# Tuning a nanobody against a Carboxydocella anti-anti-sigma factor

The target is an anti-anti-sigma factor from Carboxydocella, possibly one domain of the full protein.

Target sequence: MLQVEKERLGERALIKISGALDLGTADAFKQQLVPLLLGETEVVFNFCGVKFIDSTGMGAVLDFLEELTLLGVTVTGWEIGPTLFEILQLLGMVVPAENGWVLKATDKEIPLALVCRDQ

Starting nanobody: QVQLQESGGGLVQAGGSLRLSCAASGSTPIIIASGWYRQAPGKQRELLASIRSDGNTYYADSVKDRFTISRDNAKNTVYLQINSLKPEDTAVYYCNSLYISRNGRLLLYWGQGTQVTVSS

A model of the two together, with the target as the first chain:
């Protein structure tokens, strides 16, 4: 089961994602996000509630990042737990930055924050 | 399931070398990548080197010219050659490996660690 929630983070939206990101939920991920992003220009994604991710789920997230650019939405950060961080690290998608880490998934660099507790 | 076991650690004098091994046993899915990390007392665990299944490697700047990661697919073993060792390299060294199952699931496994102690 995939759940997506929106919260206000100042002038940005915080999009919280929880559950599983896999073949069964990849389309739902995109379908649930588009309505939440109407009227938004900057968002932060929080993946702390994601308990499971497979290659299809990872691909769906990355494809959606490109779609967000076309929609005029800038992703200004990802909040993630240690397991997802380590997976991204091994995939060569995490690079160090002056104040932490950035995700280098496409031609964009997205700041990463390891803020999840009890994960 | 997969079990990872590190070996090759121990006590070595400064300037010396060790070859660490990370052997995978059990029913292994398709490997995507492996990494070597270390954790010194009071510090966070840090990635030192990784190797992807396509052969691409990564090295942390602190170890770039002294450490070499490699993989022997026939033995299901990942190696870390650690040269020109300094007392600051004293730590527990861990390996991990990322696999993909036939269903597309990403599976990350860790070893239990091997101690490296460098005396001056």
């Amino acid at each position: 089961m995939l759940q997506v929630e929106k919260e206000r983070l100042g002038e940005r939206a915080l999009i919280k994602i929880s559950g599983a990101l896999d073949l069964g939920t990849a389309d739902a991920f995109k379908q649930q996000l588009v309505p939440l992003l109407l009227g938004e220009t900057e968002v932060v994604f929080n993946f702390c509630g994601v308990k499971f991710i497979d290659s299809t789920g990872m691909g769906a997230v990355l494809d959606f990042l490109e779609e967000l650019t076309l929609l005029g939405v800038t992703v200004t950060g990802w909040e993630i737990g240690p397991t997802l961080f380590e997976i991204l690290q091994l995939l060569g998608m995490v690079v160090p930055a002056e104040n932490g880490w950035v995700l280098k998934a496409t031609d964009k660099e997205i700041p990463l924050a390891l803020v999840c507790r009890d994960q | 399931q997969v079990q990872l076991q590190e070996s090759g650690g121990g006590l070595v004098q400064a300037g010396g070398s060790l070859r660490l091994s990370c052997a995978a046993s059990g029913s292994t899915p398709i490997i995507i990548a492996s990494g070597w990390y270390r954790q010194a007392p009071g510090k966070q665990r840090e990635l030192l080197a990784s190797i992807r299944s396509d052969g691409n490697t990564y090295y942390a700047d602190s170890v770039k010219d002294r450490f070499t990661i490699s993989r022997d697919n026939a033995k299901n073993t990942v190696y870390l050659q650690i040269n020109s060792l300094k007392p600051e390299d004293t730590a527990v060294y861990y390996c991990n490996s990322l696999y993909i199952s036939r269903n597309g699931r990403l599976l990350l496994y860790w070893g239990q660690g091997t101690q490296v102690t460098v005396s001056s």

The site combines a helical stretch of the target (Glu86, Ile87, Gln89, Leu90, Leu91) with a neighbouring, mostly loop segment (Phe52 to Ser55). At the start, binder Ala33 and Leu98 cover the helix's hydrophobic side chains, framework residues meet its polar ones, and CDR3 positions 104 to 106 lie along the loop. The structures and binding outcomes here are all computed predictions, with nothing measured.

## Variant 1

Gly35→His/Leu106→Tyr is predicted to impair binding severely, and no reliable complex emerges. In the starting design, Gly35 in CDR1 grazes target Leu90, while Leu106 rests against target Asp54. Both replacements add bulk, so crowding is plausible at either spot.

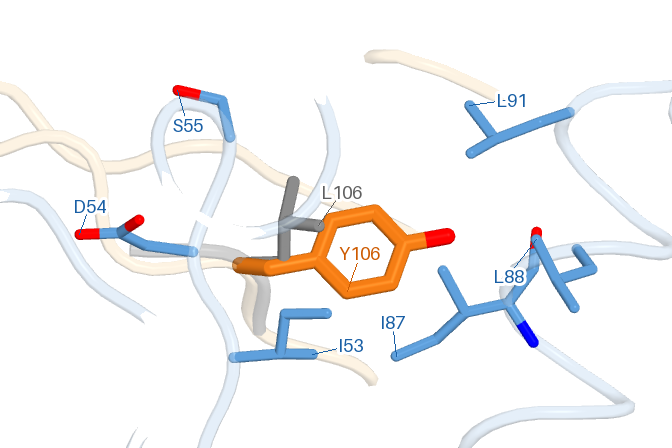
Leu106→Tyr overlaid on the earlier pose near target Ile53, Asp54 and Ile87, with the old side chain gray, the new one orange and target residues blue. These views use one predicted model apiece and draw its polar contacts as dashes; some don't hold up in repeat predictions, and the text doesn't count them.

## Variant 2

Ser34→Leu/Asn96→Asp also greatly impairs predicted binding. Both original residues sit at the edge of target Leu90, and the variant cannot be placed confidently. A new charge beside that leucine may be costly, as may the larger side chain at 34.

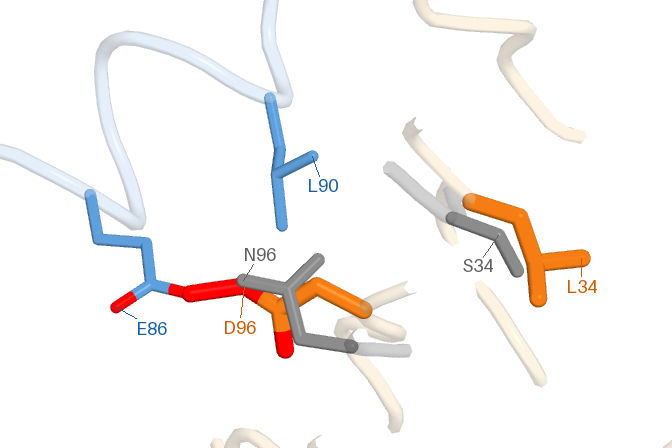
Asn96→Asp and Ser34→Leu beside target Glu86 and Leu90.

## Variant 3

Arg105→Ala/Leu108→Thr is predicted to improve binding and becomes the current lead. Leu108 hardly reaches the helix, whereas Thr108 hydrogen-bonds to target Glu86 and contacts Ile87. A hydroxyl suits that carboxylate, which may explain the gain. Ala105 still touches target Phe52, as the arginine does. Elsewhere, binder Tyr37 gains a hydrogen bond to target Gln89, while binder Gly104 loses its backbone pairing with target Ser55.

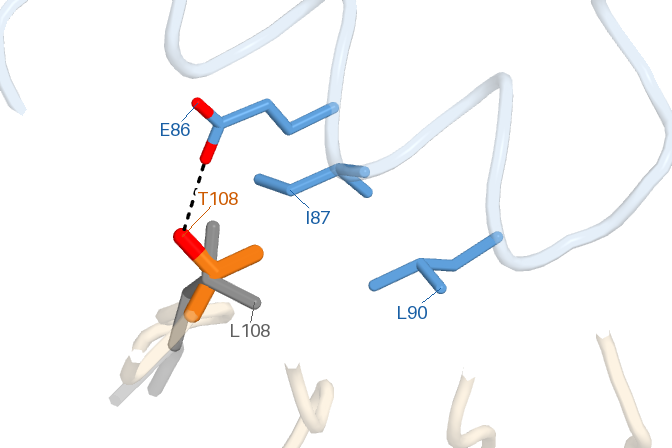
Leu108→Thr with target Glu86, Ile87 and Leu90.

## Variant 4

With Arg102→Ser/Leu106→Phe, predicted binding is impaired. Position 102 makes no lasting contact either way. The phenylalanine reaches target Ile87 but lacks the leucine's backbone hydrogen bond to target Ile53, and binder Ser50 slips off target Leu90. Those losses may outweigh the restored bond between binder Gly104 and target Ser55.

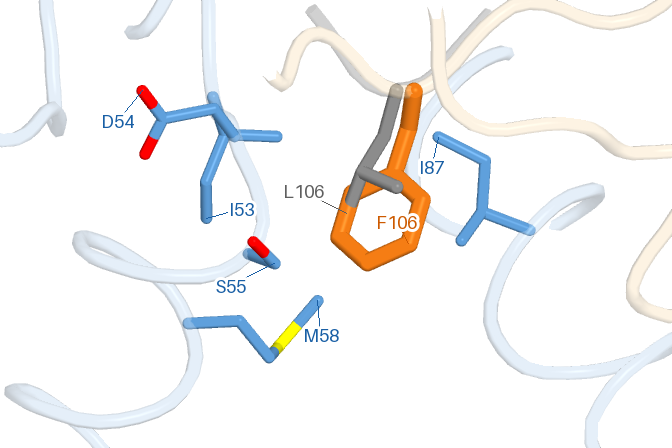
Leu106→Phe among target Ile53, Asp54, Ser55, Met58 and Ile87.

## Variant 5

Ile100→Ala/Arg102→Ser/Ala105→Tyr improves modelled binding, and all three mutations carry forward. Where Ala105 touches only target Phe52, tyrosine also covers target Ile53 and hydrogen-bonds to Asp22. A ring with a polar tip fits this mixed surface. It is the likeliest contributor, since positions 100 and 102 stay off the target, though it is not tested alone.

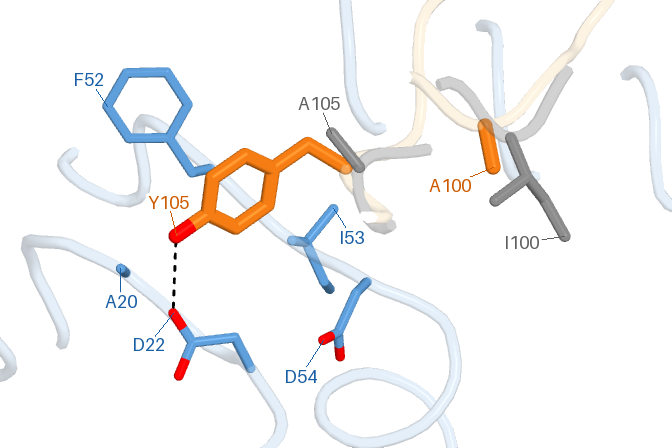
Ala105→Tyr and Ile100→Ala, shown with target Asp22, Phe52 and Ile53.

## Variant 6

Asn96→His/Leu98→Phe/Tyr105→Phe/Leu106→Val is predicted to impair binding sharply, leaving no trustworthy pose. In the current lead, Asn96 lies against target Leu90 and Leu98 against target Ile87 and Leu91, where rings may not fit. Phe105 also lacks the hydroxyl for target Asp22, and valine shortens the reach of position 106.

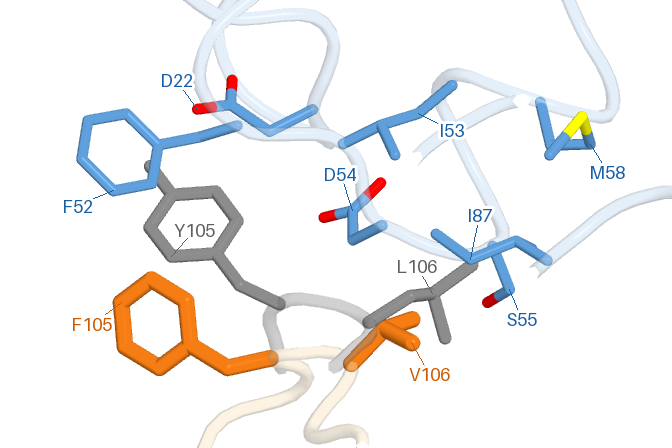
Leu106→Val and Tyr105→Phe overlaid on the earlier pose near target Asp22, Phe52 and Ile53.

## Variant 7

Arg52→Leu/Tyr58→Lys/Ser101→Asp/Leu106→Phe is predicted to improve binding, making it the current lead. This time Phe106 keeps the backbone bond to target Ile53 while adding contacts with target Ser55 and Met58. The contrast with variant 4 suggests that the ring's value depends on the surrounding sequence.

In CDR2, Leu52 stays against target Leu91 but gives up the arginine's hydrogen bond to its backbone. Lys58 touches target Gly92, where tyrosine touches Val95, and Asp101 has no steady partner. Binder Ser50 loses its hold on target Leu90. No single mutation can take the credit.

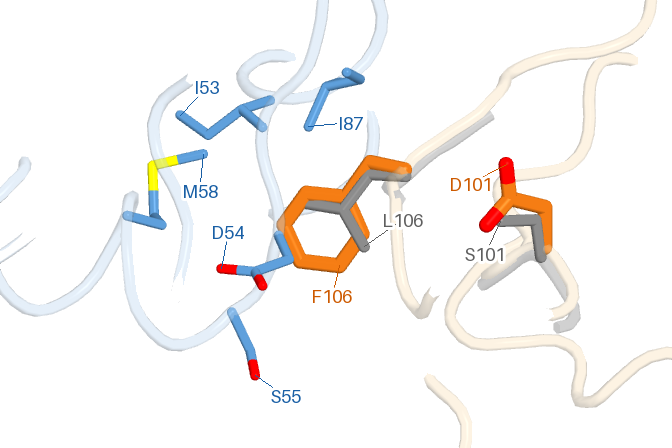
Leu106→Phe and Ser101→Asp, shown with target Ile53, Ser55, Met58 and Ile87.

## Variant 8

Lys58→Glu/Tyr105→Ser/Phe106→Tyr/Thr108→Tyr badly impairs computed binding. Glu58 leaves target Gly92, Ser105 retains only target Phe52, and Tyr106 loses both target Met58 and the backbone bond to Ile53. Tyr108 still hydrogen-bonds to target Glu86, but binder Tyr37 loses its bond to target Gln89, so both halves of the site appear to suffer.

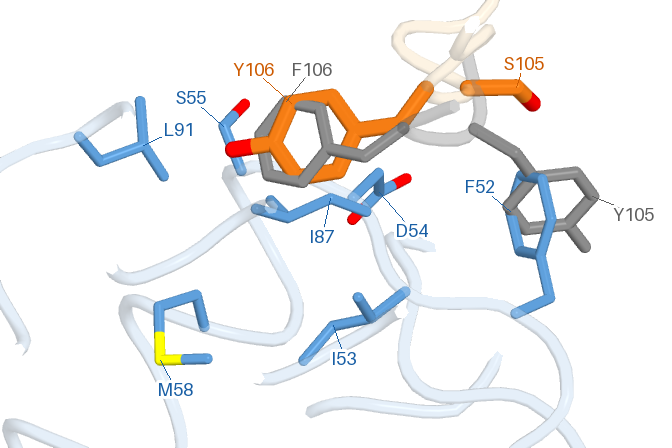
Phe106→Tyr and Tyr105→Ser near target Phe52, Ile53 and Met58.

## Variant 9

Predicted binding is heavily impaired by Gly35→Gln/Leu98→Phe/Phe106→Asp. There is no dependable complex to inspect, but aspartate would put a charge where Phe106 meets hydrophobic target Met58 and Ile87. The other two mutations add volume beside the helix.

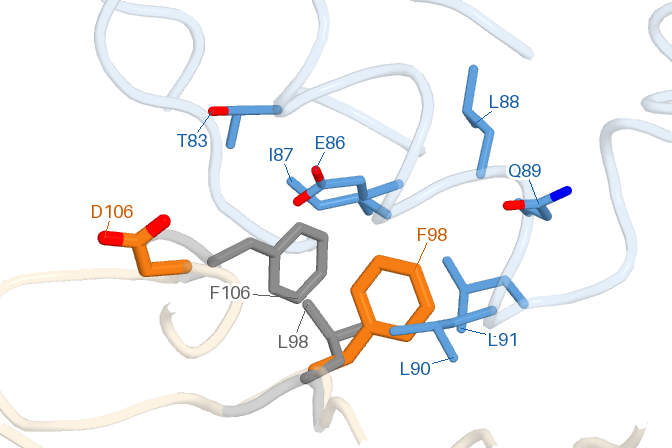
Phe106→Asp and Leu98→Phe overlaid on the earlier pose near target Ile87, Leu90 and Leu91.

## Variant 10

Ser50→Phe/Leu98→Tyr/Tyr105→Gly is expected to impair binding greatly, and its placement is uncertain. Glycine removes the side chain spanning target Asp22 and Phe52, while two new rings may crowd target Leu90 and Leu91.

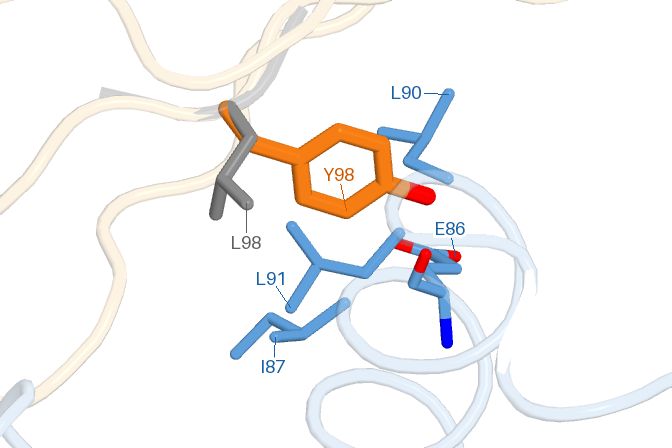
Leu98→Tyr overlaid on the earlier pose beside target Ile87, Leu90 and Leu91.

## Variant 11

Gly35→Ser/Ser50→His/Leu98→Ala/Gly104→Thr strongly impairs predicted binding, again without a credible pose. Here position 98 shrinks, probably leaving target Ile87 and Leu91 less covered. The other mutations enlarge residues that only skim the target, and replacing glycines may also strain the backbone.

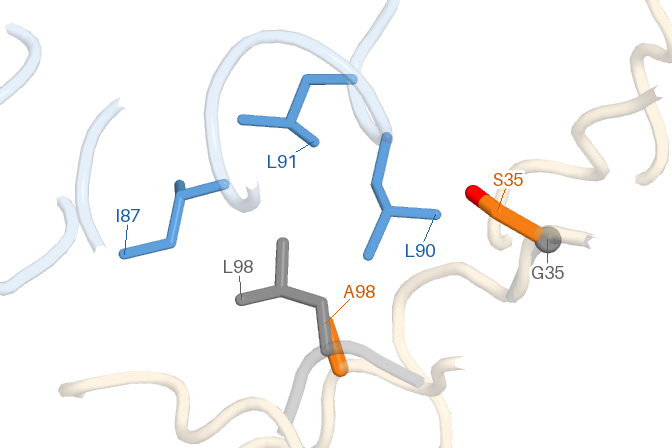
Leu98→Ala and Gly35→Ser overlaid on the earlier pose near target Ile87, Leu90 and Leu91.

## Variant 12

Ser50→Arg/Asn96→His is predicted to impair binding by a wide margin. Both residues gain contacts: Arg50 hydrogen-bonds to the backbone of target Leu90, and His96 adds target Glu86. However, binder Ala33, Lys58 and Tyr105 lose target Leu90, Gly92 and Asp54, respectively. The larger side chains may prop the surfaces apart.

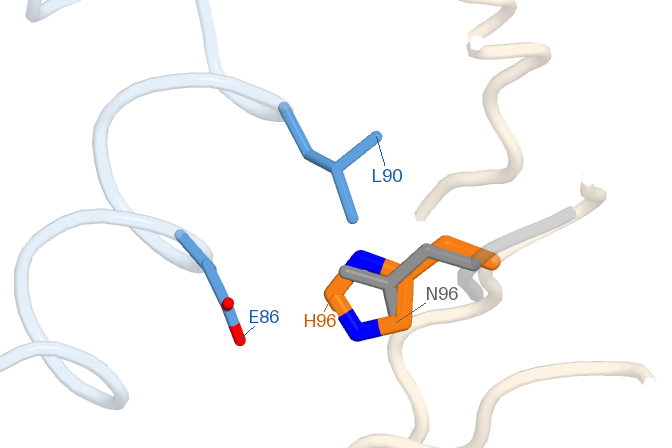
Asn96→His beside target Glu86 and Leu90.

## Variant 13

For Ser34→Pro/Tyr105→Ile/Phe106→Tyr/Thr108→Asn, the prediction is severely impaired binding, with no convincing complex. Isoleucine cannot reproduce the hydrogen bond to target Asp22, and proline may distort the binder's strand. The other mutations alter the partners of target Met58 and Glu86, so the cause stays unresolved.

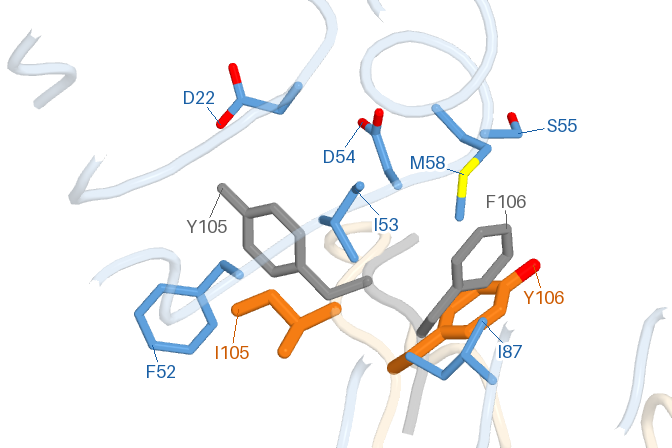
Phe106→Tyr and Tyr105→Ile overlaid on the earlier pose near target Asp22, Phe52 and Met58.

## Variant 14

Ser97→Glu/Gly104→Gln/Thr108→Glu greatly impairs modelled binding. Glu108 replaces the hydrogen bond to target Glu86 with a nearby negative charge, making repulsion a likely factor. Glu97 and Gln104 find no firm contacts to compensate, and binder Ala33 and Asn96 come off target Leu90.

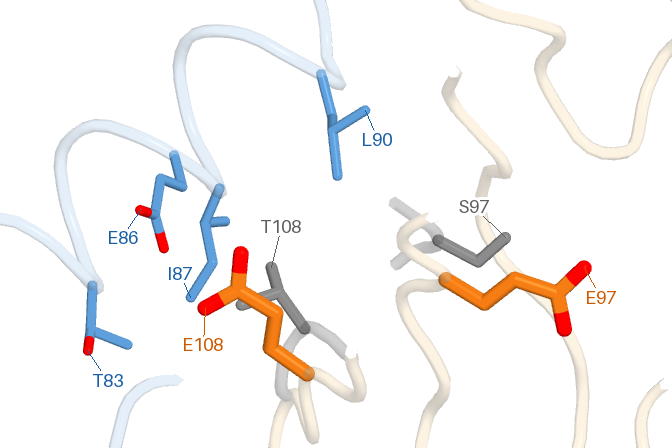
Thr108→Glu and Ser97→Glu with target Glu86, Ile87 and Leu90.

## Variant 15

Thr28→Asn/Leu52→Lys/Ser102→Pro/Phe106→Leu is predicted to impair binding. Leu106 keeps the backbone bond to target Ile53 but no longer reaches Ser55 or Met58, consistent with the ring being useful in this background. Lys52 still touches target Leu91, and positions 28 and 102 remain outside the interface, although indirect effects are possible.

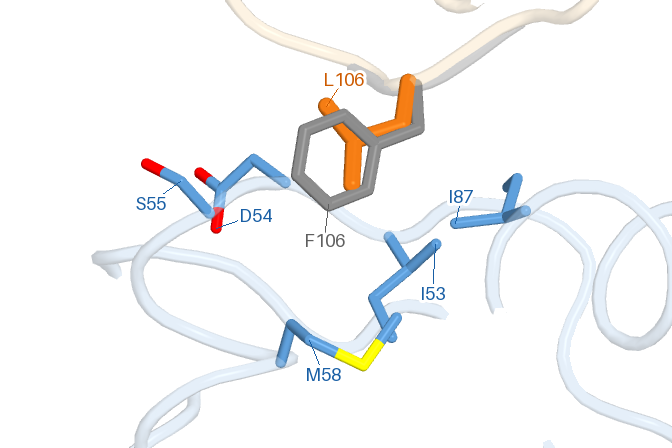
Phe106→Leu among target Ile53, Ser55, Met58 and Ile87.

## Variant 16

Thr28→Ser/Ser34→Thr leaves predicted binding essentially unchanged and is not carried forward. Both swaps are conservative, with position 28 off the target and 34 still just brushing target Leu90. Binder Leu98 picks up that leucine, while binder Leu52 and Tyr105 lose target Leu91 and Asp54, respectively.

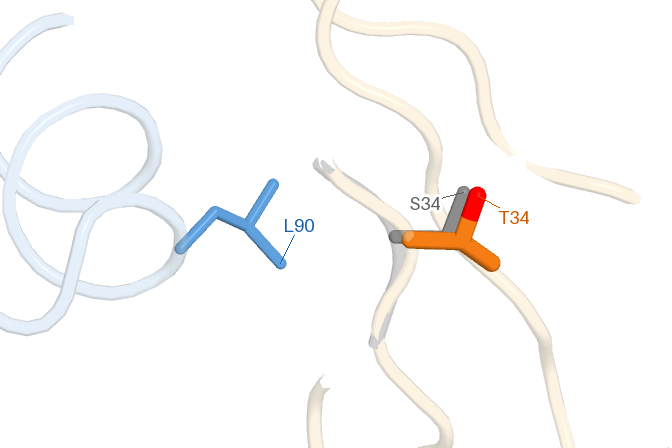
Ser34→Thr next to target Leu90.

## Variant 17

Ile32→Thr/Leu52→Tyr/Leu98→Phe/Tyr105→Gln is expected to impair binding drastically, and no reliable pose results. The first three positions all border target Leu91, where rings may fit less well than leucines. Glutamine also removes the aromatic face that lies against target Phe52.

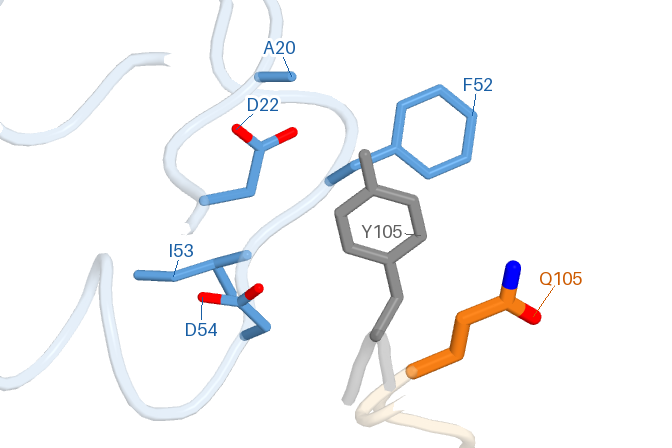
Tyr105→Gln overlaid on the earlier pose near target Asp22, Phe52 and Ile53.

## Variant 18

Ala33→Phe/Lys58→Arg/Tyr105→Trp/Phe106→Asp sharply impairs computed binding. The nanobody moves to a different pose, with Phe33 on target Leu71, Arg58 by target Gly39, Trp105 on target Gln31 and Asp106 salt-bridged to target Lys30. Bulk against target Leu90 and charge near target Met58 may make the original site unfavorable.

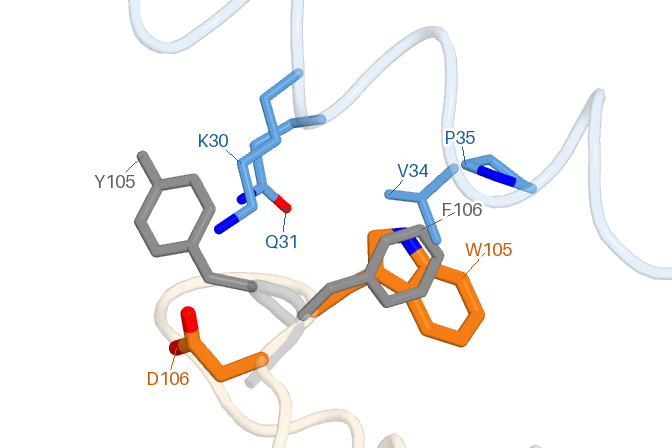
Tyr105→Trp and Phe106→Asp near target Lys30, Gln31, Val34 and Pro35, with the old binder overlaid on the new pose.

## Variant 19

Gly104→His/Phe106→Val is predicted to impair binding severely. Val106 preserves the backbone bond to target Ile53, but its packing shrinks to target Ile87 alone, suggesting that the bond is not enough. His104 only skims the loop, and binder Tyr37 and Leu98 lose their hydrogen bond to target Gln89 and contact with target Leu91, respectively.

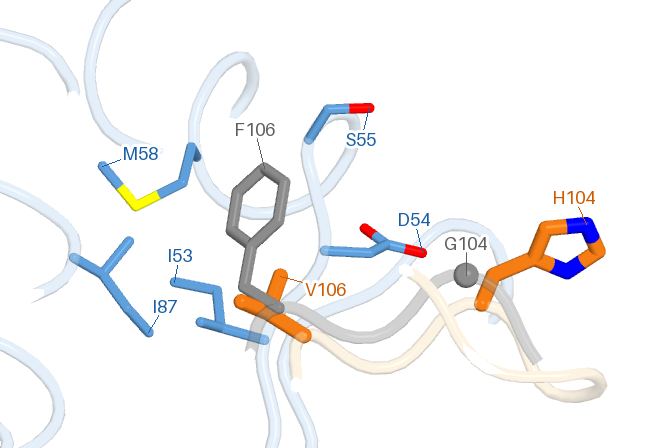
Phe106→Val and Gly104→His with target Ile53, Asp54, Met58 and Ile87.

## The final design and what the target wants

Variant 7 is the best overall, with predicted binding far better than the start, although its modelled interface is only moderately confident. It carries Arg52→Leu/Tyr58→Lys/Ile100→Ala/Ser101→Asp/Arg102→Ser/Arg105→Tyr/Leu106→Phe/Leu108→Thr.

Final sequence: QVQLQESGGGLVQAGGSLRLSCAASGSTPIIIASGWYRQAPGKQRELLASILSDGNTKYADSVKDRFTISRDNAKNTVYLQINSLKPEDTAVYYCNSLYADSNGYFLTYWGQGTQVTVSS

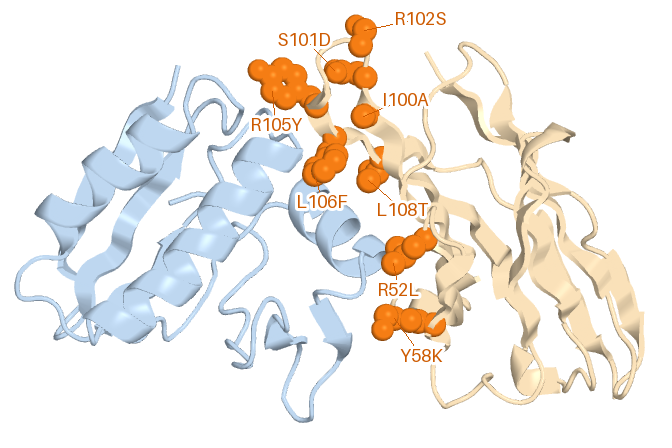
The final complex, with the target pale blue, the binder pale orange and side chains that differ from the start as orange spheres.

Along the target loop, the predictions favor two aromatic binder residues. Tyr105 covers target Phe52 and hydrogen-bonds to Asp22, while Phe106 reaches target Met58 and Ile87, preferably with its backbone bond to target Ile53 intact.

On the helix, they favor compact Ala33 and Asn96 against target Leu90, and leucines at binder positions 52 and 98 around target Leu91, with binder Lys58 just beyond at target Gly92. The helix's polar residues take neutral hydrogen-bond partners: binder Thr108 and Trp110 for target Glu86, and binder Tyr37 for target Gln89.

The predictions disfavor extra bulk at binder positions 33, 35, 50, 96 and 104, replacement of Leu98 or Tyr105, a small or acidic residue at 106, and an acid at 108. Every variant combines mutations, so these preferences for individual positions remain inferences.